# Tuning a minibinder against a HicB-like antitoxin domain

A phenylalanine at the end of a target helix was the landmark of this site, with two helices of a 69-residue minibinder gathered around it. The target was a HicB-like antitoxin domain-containing protein from a Clostridiales bacterium.

Target sequence: MKKFTYPAVLFYDDEEKCYIIAMFDIGLVTSGETVEQAHNNAREMLDAYLECAYAFETDIPEPSSFDIVCKTHPKEMCVLVESTLNDKNKAV

Starting binder: QSESELAELYAEAIRLIESLAERAEDEEKYRALERLRRLIKKQMKRGPPEEMAASVENFAELLERLAKR

Every structure, gain, loss and tie here was computed rather than measured.

## The connecting loop and the Phe56 patch

In step 1, the P49R variant was predicted to bind about as tightly as the starting design, which remained the running best. The binder's loop proline had rested against target Glu16 and Ile20. Arginine formed a salt bridge with Glu16 but left Ile20, perhaps an even trade.

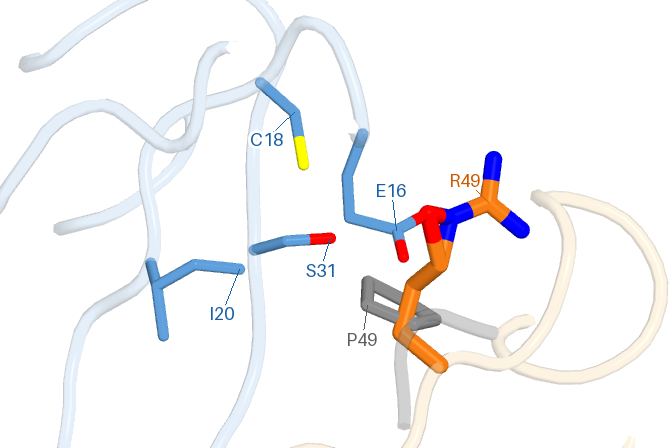
P49R beside target Glu16, Cys18, Ile20 and Ser31, with the old side chain gray, the new one orange and target residues blue. Throughout, dashed lines are the polar contacts of just the one model drawn; the text follows the consensus of the predictions, so the two can differ.

Step 2 was K29R, and its computed consequence was a gain, making it the running best. On binder helix 2, lysine had lain against target Ala55 and Phe56. Arginine kept both contacts and added a hydrogen bond to the Ala55 backbone. Carbonyls near a helix end are often free to accept such bonds, which may have helped in this design.

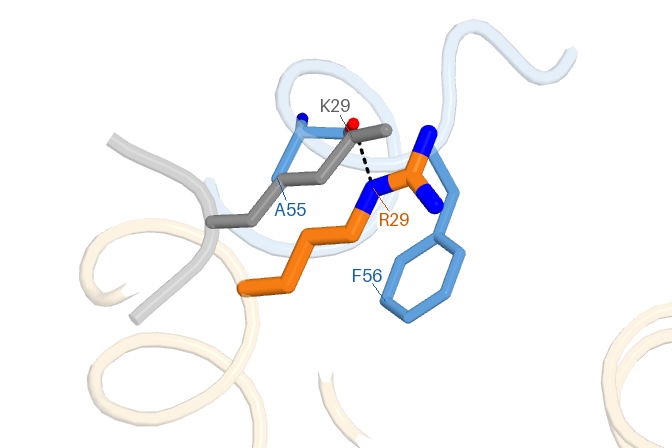
K29R next to target Ala55 and Phe56.

## Along the two binding helices

The L62V mutation in step 3 seemed to do nothing to predicted binding and was dropped. Leucine on helix 3 had only grazed target Tyr49 and Thr58. The shorter valine reached neither, and binder Phe59 lost its contact with target Leu28.

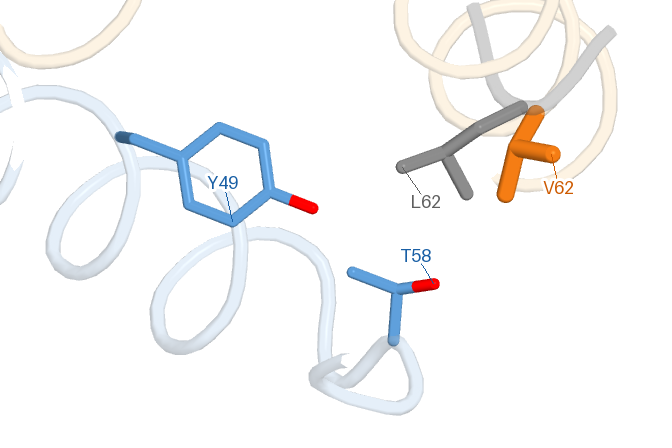
L62V near target Tyr49 and Thr58.

Following K45E, R46F and R65Q in step 4, predicted affinity turned out lower, so none was kept. On helix 2, Lys45 had touched target Glu16, while Arg46 had met Ile20 and formed a salt bridge with Asp13. Their replacements made no lasting contact, and position 65 on helix 3 made none before or after. The binder also shifted. Removing positive charge beside acidic target residues is a plausible cause, though no mutation was tested alone.

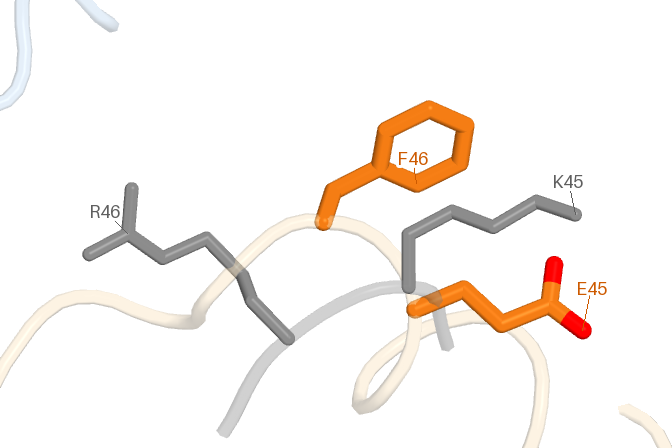
R46F and K45E, with the old binder laid onto the new pose and no target residue near enough to draw.

Carrying N58S in step 5, the binder formed a stronger modelled interaction and became the running best. Asn58 on helix 3 had bonded to target Gly27 in the starting design but by now had no stable partner. Serine hydrogen-bonded to the backbone of target Ile26 and Gly27, suggesting that a shorter polar group fitted better against the main chain. The pose moved too: binder Gln43 exchanged target Ser31 for Val29 and Thr30, and binder Lys42 paired with target Glu44.

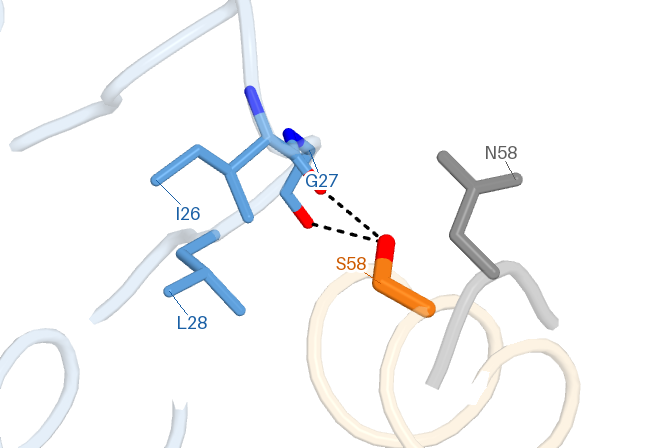
N58S beside target Ile26, Gly27 and Leu28, with the old binder laid onto the new pose.

For step 6, the model said L39V, L66V and R69K together strengthened the interface, and all three entered the running best. On helix 2, Val39 kept leucine's contacts with target Glu44 and Met45 and added Ala48. On helix 3, Val66 held target Phe56 but gave up Thr58. At the binder's tip, where arginine had been unengaged, Lys69 lay against Phe56 and Thr58 and bonded to the Glu57 backbone. Binder Leu36 and Leu62 also gained packing, so smaller side chains may have let the helices settle closer. The credit belongs to the set.

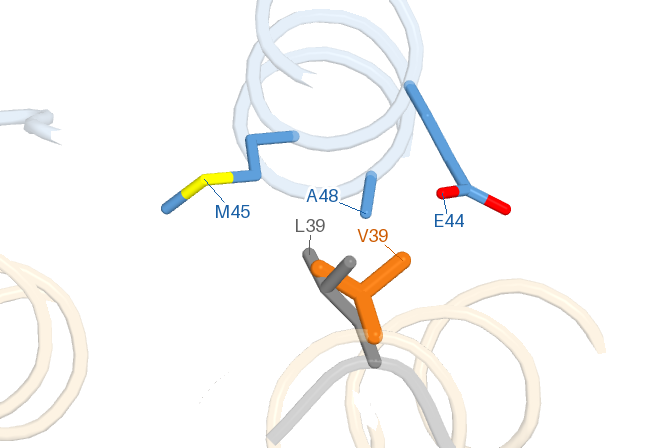
L39V among target Glu44, Met45 and Ala48.

## Polar contacts around the loop

In step 7, the variant with Q43D, P49R and R65Q was expected to bind about as tightly as the running best and was set aside. Asp43 on helix 2 kept target Thr30 and Met45 but lost the bond to Val29. Gln65 lost arginine's bond to target Tyr49. Arg49, replacing a now idle proline, gained a salt bridge to target Glu16, a hydrogen bond to Ser31 and contact with Cys18. Gains and losses may have cancelled.

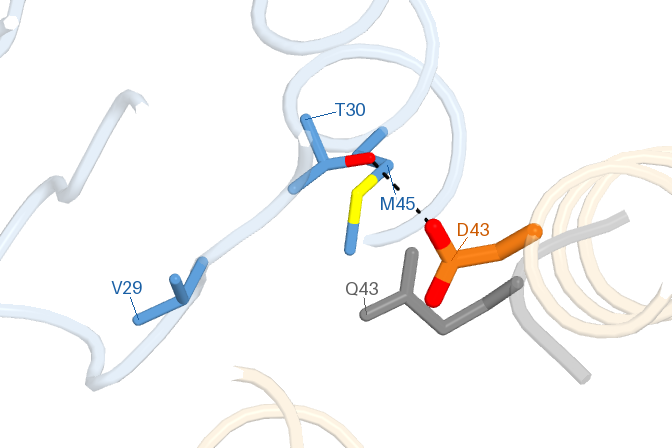
Q43D beside target Val29, Thr30 and Met45.

Step 8, K42R on helix 2, made no appreciable difference to predicted binding, and lysine stayed. Both side chains formed a salt bridge with target Glu44, and arginine's extra packing there apparently added little.

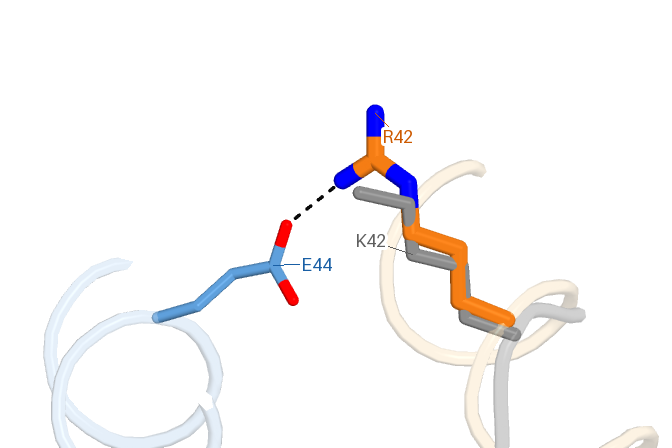
K42R facing target Glu44.

The G47A mutation in step 9 seemed neutral in the model and was not kept. The loop glycine had no persistent contact, and alanine's methyl group brought only a brush with target Ser31. Binder Arg46 lost its bonds to target Thr30 and Asn41 without evident cost.

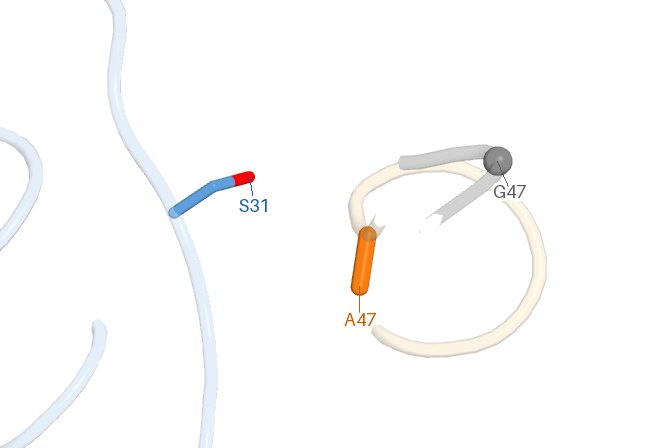
G47A near target Ser31, with the old binder laid onto the new pose.

## Across the target's helix and strands

After R29K in step 10, computed affinity was essentially unchanged, so arginine stayed. This reversal removed the bond to the target's Ala55 backbone while preserving packing against Ala55 and Phe56. The advantage seen in step 2 therefore appeared to depend on the surrounding design, for reasons the contacts did not reveal.

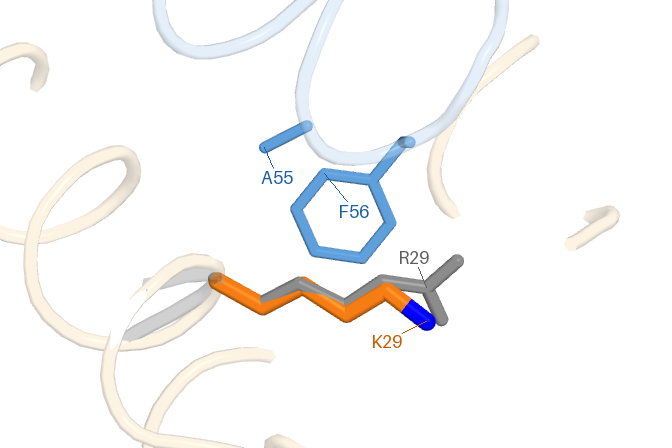
R29K next to target Ala55 and Phe56.

Carrying E51F in step 11, the binder roughly matched the running best in predicted strength, and the mutation was dropped. The helix 3 glutamate had touched target Val29 and sat near the like-charged Asp13. Phenylalanine removed that pairing and leaned on target Phe11 and Ile20 instead. The contacts did not explain why this brought no gain.

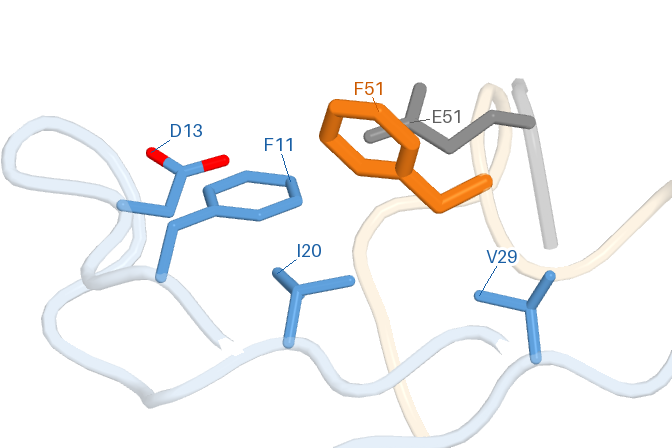
E51F among target Phe11, Asp13, Ile20 and Val29.

In step 12, the model said V39T left the interface about as strong, and valine was retained. Threonine kept target Met45 and Ala48 but lost Glu44. Its similar branched shape probably explains why the hydroxyl was tolerated.

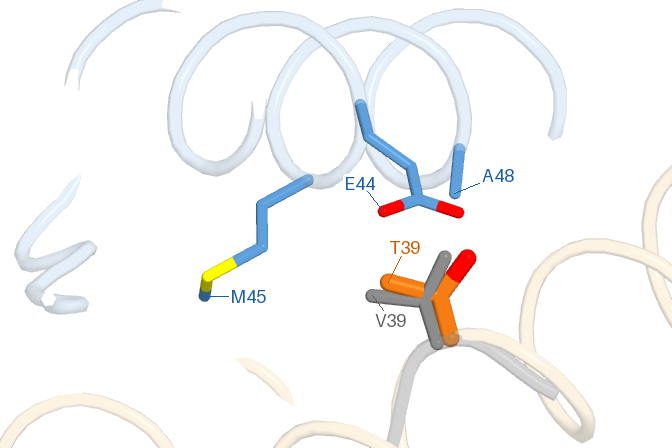
V39T among target Glu44, Met45 and Ala48.

The E28L variant of step 13 was predicted to bind about as well as the running best and was not adopted. Glutamate and leucine on helix 2 both rested against target Ala55, suggesting that charge mattered little at this edge.

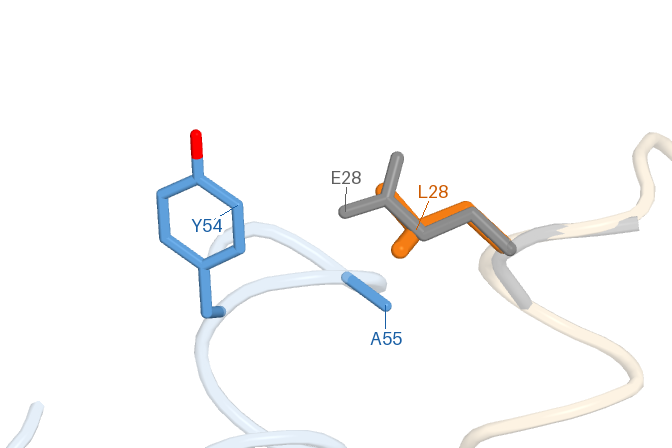
E28L near target Tyr54 and Ala55.

Step 14 was P49A, with no real computed effect, so proline stayed. It had no regular partner, and alanine only skimmed target Glu16 and Ile20. Together with the arginine variants, this suggested a permissive loop position.

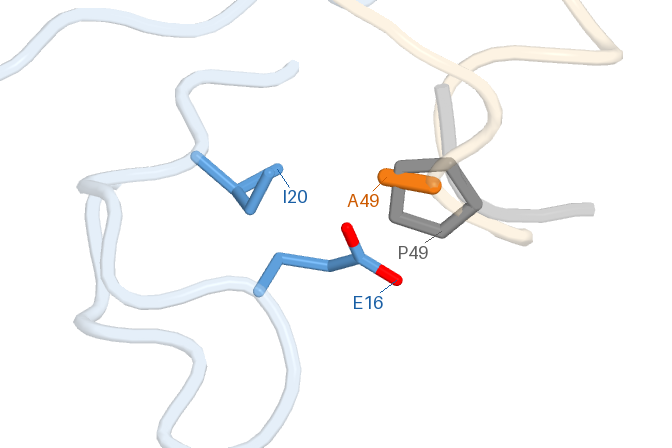
P49A near target Glu16 and Ile20.

The V66T mutation in step 15 seemed to leave predicted binding level and was not kept. Threonine preserved valine's contact with target Phe56 and added a hydrogen bond to Thr58. Binder Arg65 and Lys69 lost some packing nearby, possibly offsetting it.

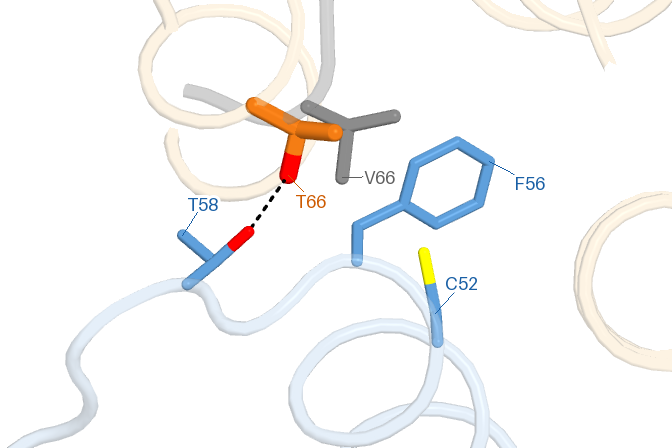
V66T beside target Cys52, Phe56 and Thr58.

Following E28N, Q43M and S55H in step 16, predicted affinity turned out far lower, and the set was rejected. Asn28 only grazed target Ala55 and Lys90. Met43 still touched target Met45 but lost glutamine's hydrogen bonds to Val29 and Thr30. On helix 3, His55 pressed against target Phe24, Gly27 and Val29 in place of serine's bond to the Val29 backbone. Binder Arg46 also let go of target Thr30 and Asn41. Dismantling this polar network probably drove the loss, though the mutations' shares could not be separated.

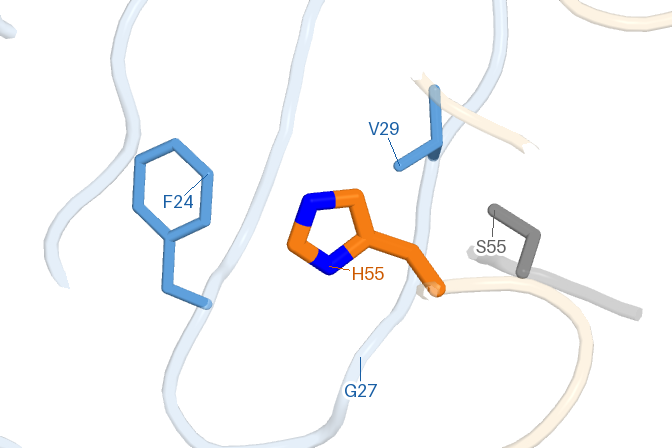
S55H beside target Phe24, Gly27 and Val29, with the old binder laid onto the new pose.

## The interface as a whole

The overall best came from step 6. It carried K29R, L39V, N58S, L66V and R69K and was predicted to bind far better than the start, with a confidently modelled interface.

Final binder: QSESELAELYAEAIRLIESLAERAEDEERYRALERLRRVIKKQMKRGPPEEMAASVESFAELLERVAKK

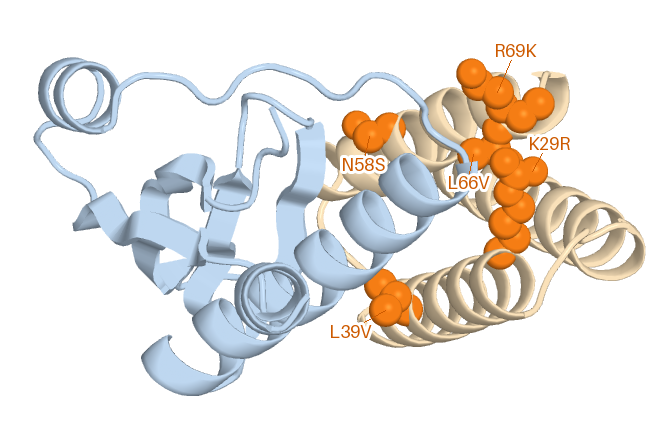
The final complex, with the target pale blue, the binder pale orange and side chains that differ from the start as orange spheres.

The predictions favored hydrophobic packing along the target helix from Met45 to Phe56, supplied by binder Ala32, Leu33, Leu36, Phe59 and Leu62, although of these only Leu62 was varied. Compact branched residues suited binder positions 39 and 66, alongside Lys69. Arginine at 29 helped in one setting, and either lysine or arginine at 42 paired with target Glu44.

Along the target's Ile26 to Thr30 stretch, the predictions favored hydrogen bonding, with small serines at binder positions 55 and 58 and a polar residue at 43. Positions 28, 47, 49 and 51 tolerated their single mutations without benefit. The combinations to avoid were those that stripped positive charge from binder positions 45 and 46, or that paired a nonpolar residue at 43 with a bulky one at 55.